User: The target is a four helix bundle protein from Alcaligenaceae.

Target sequence: MALFTELNIYKTAHELSVLCNRYVATMDRNYRGTIGADMRRDCREIIQRIQIANGRFGNERIAHIEELRWAVGQVEVAARICADRRIRALTPRQQADVILLTQSIGKQSTGWKQQTEKALANPVAKAAGSMRN

Starting nanobody, numbered sequentially along the chain: QVQLVESGGGLVQAGGSLRLSCAASGRTFSDYAMAWFRQAPGKEREFVAAVDYRGNTDYADSVKGRFTISRDNAKNTVFLQMNSLKPEDTAVYYCAADPGRRVLDKAVLYDYWGQGTQVTVSS

Computed backbone of the complex, before any changes:
């Protein structure tokens, strides 16, 4: 099993976490401890779910991938709210930078889920491999 | 080395109360969701209660109003206060932890588990 830090989805999530932490640090105080704090926690959850999913198989892996996708969606929504003209906790450029990364994680997680579903649907090849162990 | 250790189980008469504790070691869980599940003989493990890192709680319908989950982050401990106990509450109670920020009611989503403590409610 590969270390989770070697996965492309982890590298993208690491970049997202760094970016969000930098942007949240510059937010007005009213947003930093509320929506900003939630963004930082969701970024960390994304990484933690990648680590957990990497060590799981089958339906358990899929369940963790679905929860990381939920956390990705929350970061996206938070970035859109923060960039709303009435809030301005993020600039439009900052929102775009965040969305680029969350969209990349979303695509990679979809591929990871589909790969896992295919492995579940073909248990004969998996069983033969295990017995040769 | 991460451990969750439950304590406080035992035998109690119906209508009585117990307080379960779950002490964590080897890792601080102050920013994790913590939960209690239970498993009666011949049944699947079922959700009882959860608390997120901010103190928001959720309960199974069968225990709502009778059980209270709480946490003490300074002691790295989570509690389950069980009041008005019924024979159907008899089970092994398990403590669990999950890195997500929302409470979750599915056992497969929890990464860390204790070994369980027996609660027996006699009629």
């Amino acid at each position: 099993m590969a270390l989770f830090t070697e996965l492309n989805i982890y590298k993208t999530a690491h970049e997202l976490s760094v970016l969000c932490n930098r942007y949240v640090a510059t937010m007005d105080r009213n947003y930093r401890g509320t929506i900003g704090a939630d963004m930082r926690r969701d970024c960390r959850e994304i990484i933690q779910r990648i680590q957990i999913a990497n060590g799981r198989f089958g339906n358990e892996r899929i369940a963790h991938i679905e929860e990381l996708r939920w956390a990705v969606g929350q970061v996206e929504v938070a970035a859109r709210i923060c960039a709303d003209r009435r809030i301005r906790a993020l600039t439009p450029r900052q929102q775009a930078d965040v969305i680029l990364l969350t969209q990349s994680i979303g695509k990679q997680s979809t591929g990871w889920k589909q790969q896992t579903e295919k492995a579940l649907a073909n248990p004969v090849a998996k069983a033969a491999g295990s017995m040769r162990n | 080395q991460v451990q969750l250790v439950e304590s406080g189980g035992g035998l109690v008469q119906a209508g009585g109360s117990l307080r379960l504790s779950c002490a964590a070691s080897g890792r601080t869980f102050s920013d994790y969701a913590m939960a209690w599940f239970r498993q009666a003989p011949g049944k699947e493990r079922e959700f009882v209660a959860a608390v997120d890192y901010r103190g928001n709680t959720d309960y199974a319908d069968s225990v709502k109003g009778r059980f209270t989950i709480s946490r003490d982050n300074a002691k790295n401990t989570v509690f389950l206060q069980m009041n008005s106990l019924k024979p159907e509450d008899t089970a092994v109670y398990y403590c669990a932890a999950d890195p997500g920020r929302r409470v979750l009611d599915k056992a497969v989503l929890y990464d860390y588990w204790g070994q369980g403590t027996q609660v027996t409610v006699s009629s």

Advisor: Every structure and binding effect discussed here is a computed prediction, and none is a measurement.

User: Does R101->Y, in the binder's CDR3, bring about stronger binding than the starting design? That design has no reliable pose, so the arginine's partners are unknown.

Advisor: No, predicted binding weakens. The mutant cannot be placed reliably either, so no contact explains the loss. The starting design remains the template.

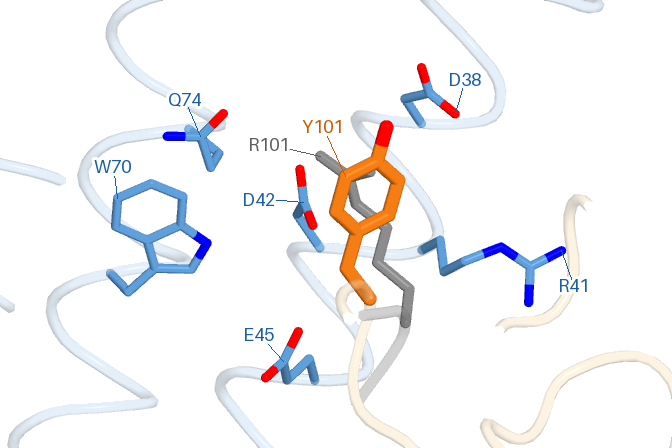
R101->Y near target D38, R41, D42 and E45, with the old side chain gray, the new one orange and target residues blue. Throughout, dashed lines are the polar contacts of just the one model drawn; a bond that most other predictions lack is treated as absent in the text.

User: Binder D98, also in CDR3, likewise has no known partner. Tell me whether the D98->S mutant gains or loses affinity.

Advisor: It gains a great deal of predicted affinity and becomes the template. A defined pose emerges, with S98 hydrogen bonding to R49 on a target helix. Charge alone would favor aspartate beside arginine, so perhaps a neutral polar group is easier to bury here or suits the loop's shape better.

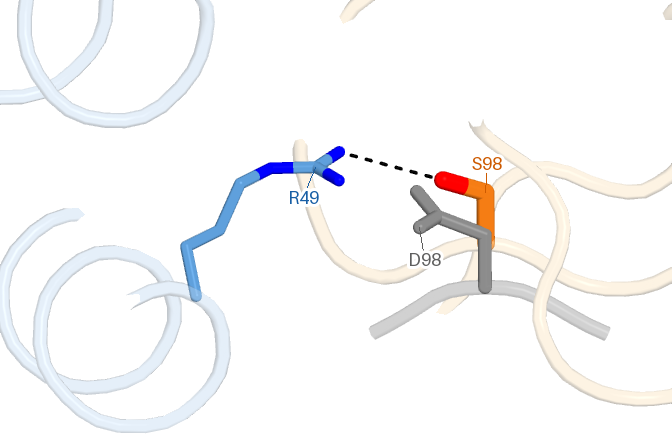
D98->S with target R49.

User: In CDR3, L104 rests against target E67, while D111 touches target I52 and forms a salt bridge with R56 in a target loop. Tighter or looser binding after L104->E and D111->P together?

Advisor: Much looser, the prediction says, and the pose becomes uncertain. Glutamate could repel E67, while proline gives up the charge that pairs with R56 and constrains the backbone. Either could be responsible, and neither is kept.

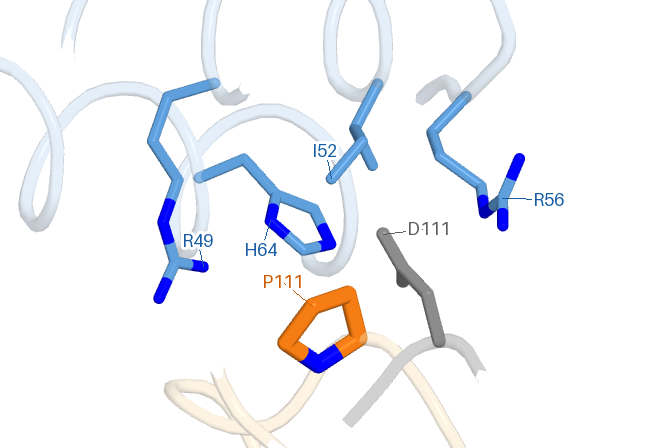
D111->P with target R49, I52, R56 and H64.

User: Binder D105, in CDR3, has no lasting contact with the target. Is D105->T likely to hurt the interaction?

Advisor: No, the predicted interaction stays about the same. Threonine finds no partner either, which suggests the charge here matters little. The template keeps D105.

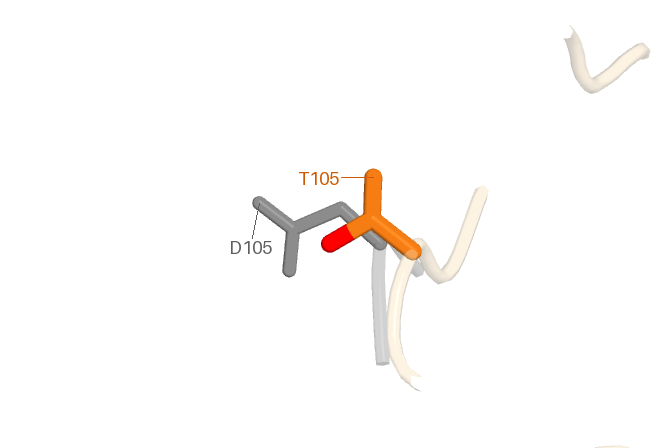
D105->T, with no target residue close enough to draw.

User: CDR3's L109 nestles against target A63, H64 and E67. Quick check on L109->F: gain, loss, or wash?

Advisor: A predicted loss. F109 still meets A63 and E67 but leaves H64, and binder R101 loses its packing and salt bridge with target D38. The bigger, flat ring may fit this helix surface poorly and shift the loop, so leucine stays.

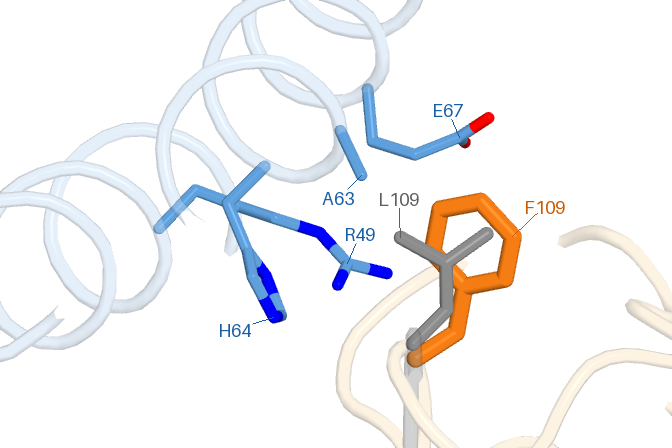
L109->F with target A63, H64 and E67.

User: In CDR1, D31 forms salt bridges with target R41 and R44. How would binding shift if the binder took on D31->G?

Advisor: It is predicted to weaken. Glycine makes a backbone hydrogen bond to R41, but both salt bridges vanish. This positive patch probably needs an opposing charge, and D31 is retained.

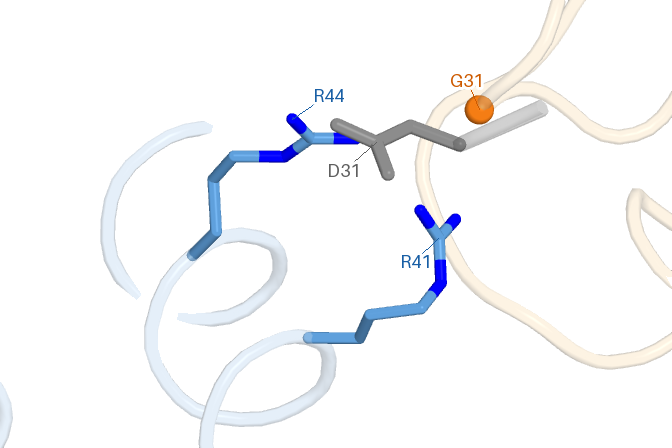
D31->G with target R41 and R44.

User: The template's S98 hydrogen bonds to target R49. Does S98->Q bring about stronger binding?

Advisor: No, modelled binding roughly matches the template, which keeps serine. Glutamine also hydrogen bonds to R49, although binder P99 loses its backbone bond to that arginine and binder L109 slips off target E67. Neutral polar character seems more important at 98 than small size.

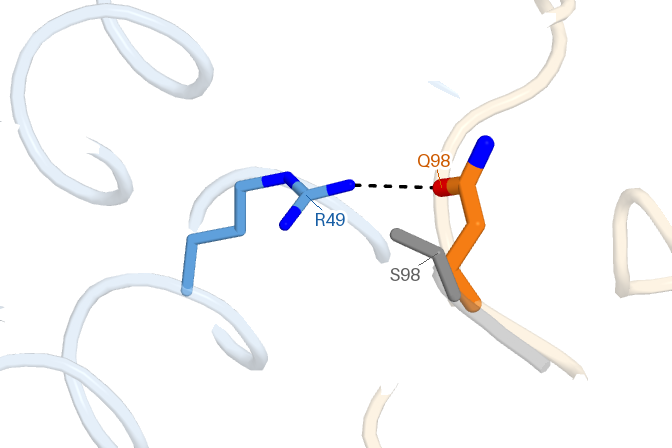
S98->Q with target R49.

User: R54, in CDR2, makes a salt bridge with target D38. Tell me whether the R54->E mutant gains or loses affinity.

Advisor: Neither; computed affinity is essentially unchanged. E54 has no steady partner, so the bridge disappears at little cost. It may be an exposed pairing that water readily replaces. R54 stays in the template.

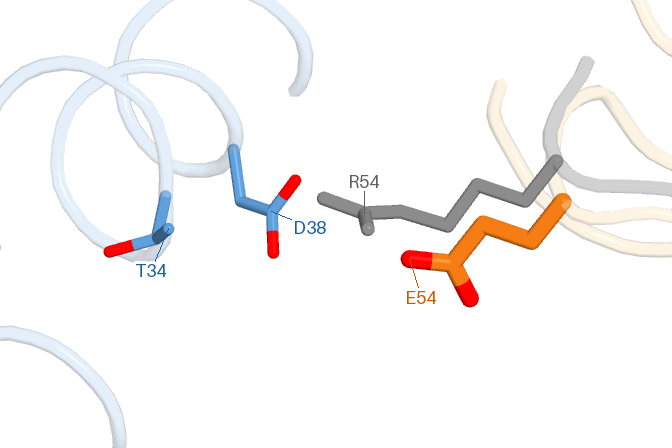
R54->E with target T34 and D38.

User: CDR3's R102 forms a salt bridge with target E67 and lies against target W70. Tighter or looser after R102->L?

Advisor: Far looser in the model, with no trustworthy pose left. Arginine can pair with a carboxylate while resting on an aromatic ring. Leucine is shorter and uncharged, and presumably cannot fill both roles, so it is dropped.

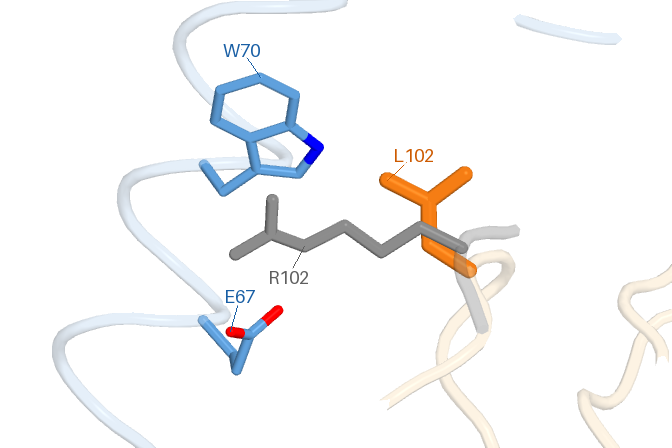
R102->L laid onto the earlier design's pose, with target E67 and W70.

User: CDR3's P99 sits against target Q48, R49 and I52, and its backbone hydrogen bonds to R49. L104 touches target E67. Are P99->K and L104->I together likely to hurt?

Advisor: Yes, they are predicted to hurt badly. K99 only grazes Q48, and I104 just brushes R49 and E67. Binder R101 gains a backbone hydrogen bond to target E45 but leaves D38, and binder D31 loses its bridge to R44. CDR3 seems to lose its snug fit, though the blame cannot be divided. Neither mutation is kept.

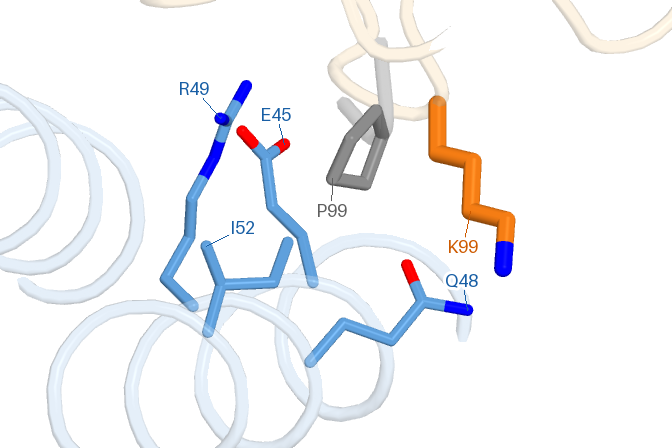
P99->K with target E45, Q48, R49 and I52.

User: Back to binder D31 and its salt bridges with target R41 and R44. Is D31->S a gain, loss, or wash?

Advisor: A loss, by prediction. Serine makes only glancing contact with the arginines. Together with the glycine result, this suggests that the negative charge matters and a hydroxyl cannot replace it. Aspartate stays.

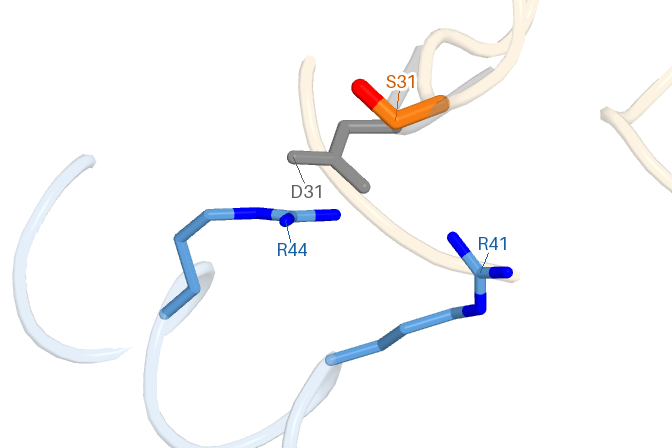
D31->S with target R41 and R44.

User: Binder R102 still pairs with target E67 and leans on W70. How would binding shift with R102->F?

Advisor: It is expected to weaken sharply, and again no dependable pose remains. A phenyl ring could in principle stack on tryptophan, but it offers E67 no charge. With both hydrophobic replacements faring so poorly, arginine's charge and reach look important, and the template keeps it.

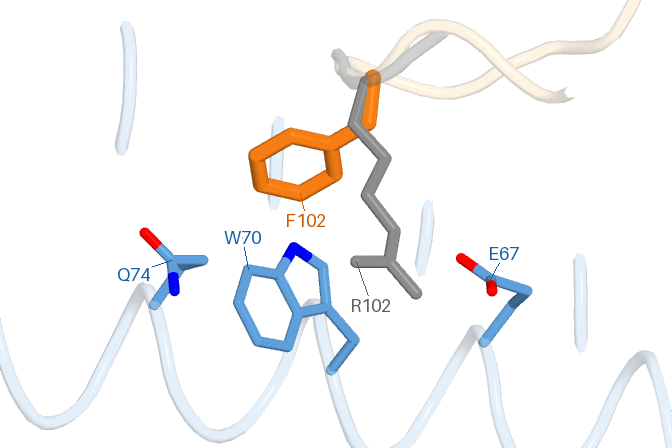
R102->F laid onto the earlier design's pose, with target E67, W70 and Q74.

User: CDR2's D52 makes no steady contact with the target. Does D52->N bring about stronger binding than the template?

Advisor: Yes, stronger binding is predicted, and this mutant becomes the template. N52 has no steady contact either, but binder Y32 gains a hydrogen bond to target Q48, while binder R101 stops packing against target D42. The benefit looks indirect: removing a charge while keeping the shape may let the neighboring loops settle differently.

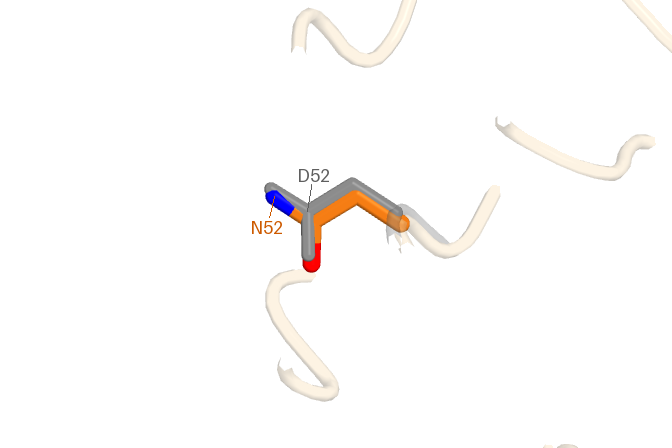
D52->N, with no target residue close enough to draw.

User: V103, in CDR3, has no consistent target partner. Tell me whether the V103->P mutant gains or loses affinity.

Advisor: It loses predicted affinity, so valine stays. Proline also remains clear of the target, and contacts do not explain the result. Its ring may force an awkward backbone shape between binder R102 and L104, which both touch target E67.

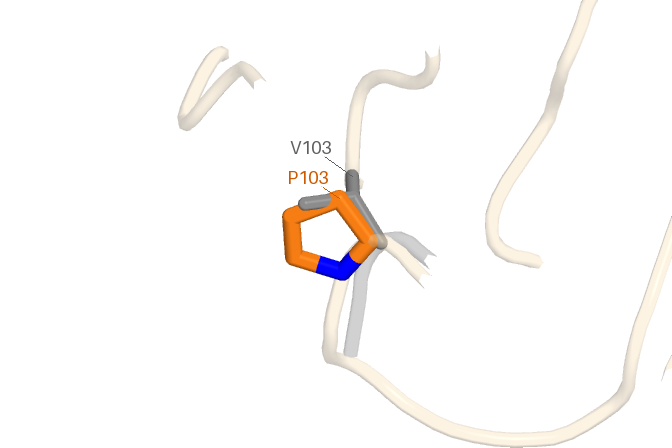
V103->P, with no target residue close enough to draw.

User: CDR2's Y53 lies against target R41. Binder P99 contacts target Q48, R49 and I52, with its backbone bond to R49. Tighter or looser after Y53->R plus P99->F?

Advisor: Looser, as modelled. R53 still touches R41 but brings like charges together. F99 keeps the backbone bond, yet now rests on target E45 and Q48. Binder Y32 loses its bond to Q48 and binder D111 leaves target I52, while binder R101 regains target D42. Repulsion or the bulky ring could be responsible, and neither mutation is carried forward.

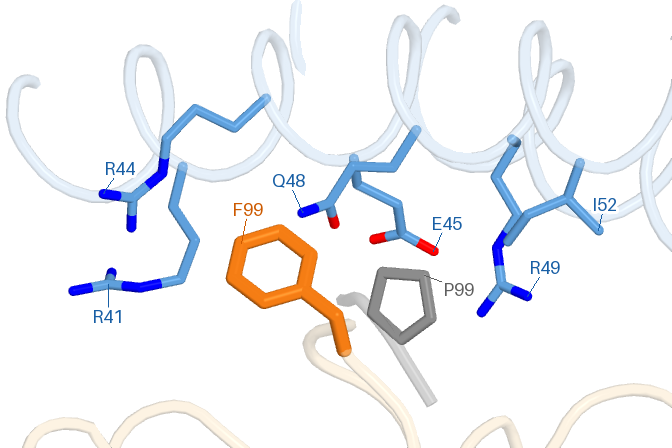
P99->F with target R41, R44, E45, Q48, R49 and I52.

User: Is P99->F alone likely to hurt, starting from those same proline contacts with Q48, R49 and I52?

Advisor: Yes, the model says it hurts. F99 lies against target R44, E45 and Q48, without the backbone bond to R49. The changes at binder Y32, D111 and R101 recur, so they do not require Y53->R. Compact, rigid proline probably fits beside R49 and I52 better than the large ring does, and it stays.

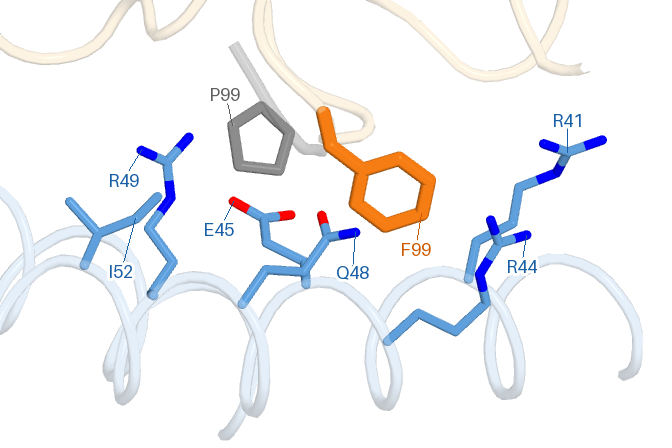
P99->F alone, with target R41, R44, E45, Q48, R49 and I52.

User: Neither D58 in CDR2 nor A107 in CDR3 has a steady target contact. D58->N with A107->I: gain, loss, or wash?

Advisor: A predicted gain, and both join the template. Neither new residue engages the target steadily, but binder R102 now packs against target E67 as well as bridging to it, while binder R101 stops packing against target D38. The lost charge or the added bulk may adjust the loops, but neither mutation can be credited alone.

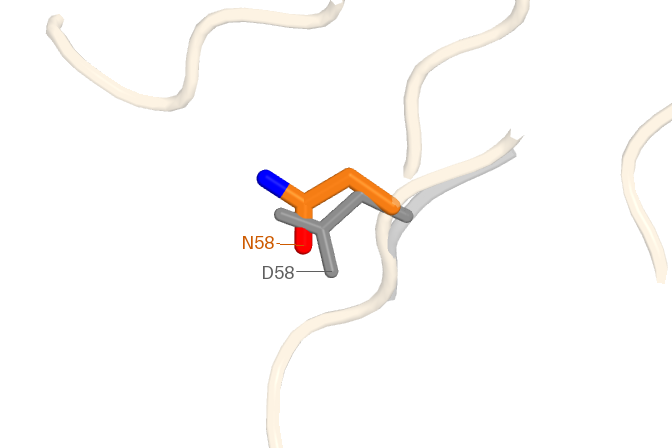
D58->N, with no target residue close enough to draw.

User: Which design is best overall, and what does this target want from a binder?

Advisor: The best carries D52->N, D58->N, D98->S and A107->I. It has a confidently modelled interface and far stronger predicted binding than the start.

Its sequence: QVQLVESGGGLVQAGGSLRLSCAASGRTFSDYAMAWFRQAPGKEREFVAAVNYRGNTNYADSVKGRFTISRDNAKNTVFLQMNSLKPEDTAVYYCAASPGRRVLDKIVLYDYWGQGTQVTVSS

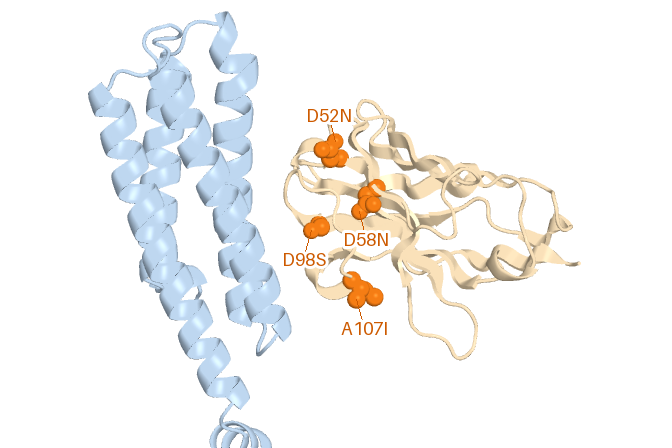
The whole final complex, with the target pale blue, the binder pale orange and side chains that differ from the start as orange spheres.

The predictions favor an interface carried mainly by CDR3 across the target's helices. Binder position 98 prefers a neutral hydrogen bonding side chain, serine or glutamine, for target R49. Proline suits 99, against target Q48, R49 and I52. Arginine at 102 serves target E67 and W70 together, and leucine at 109 fits target A63, H64 and E67. In CDR1, position 31 needs its acid, which pairs with target R44 in the final design.

Other contacts have less isolated evidence behind them. Binder Y53 meets target R41, R101 pairs with D42, L104 touches E67, V108 meets E60 and H64, and D111 reaches I52 and R56. The bridge from binder R54 to target D38 appears dispensable. Away from direct contact, the predictions favor asparagine at 52, and asparagine at 58 together with isoleucine at 107.

They argue against aspartate at 98, hydrophobic replacements at 102, phenylalanine at 99 or 109, proline at 103, and removing the charge at 31.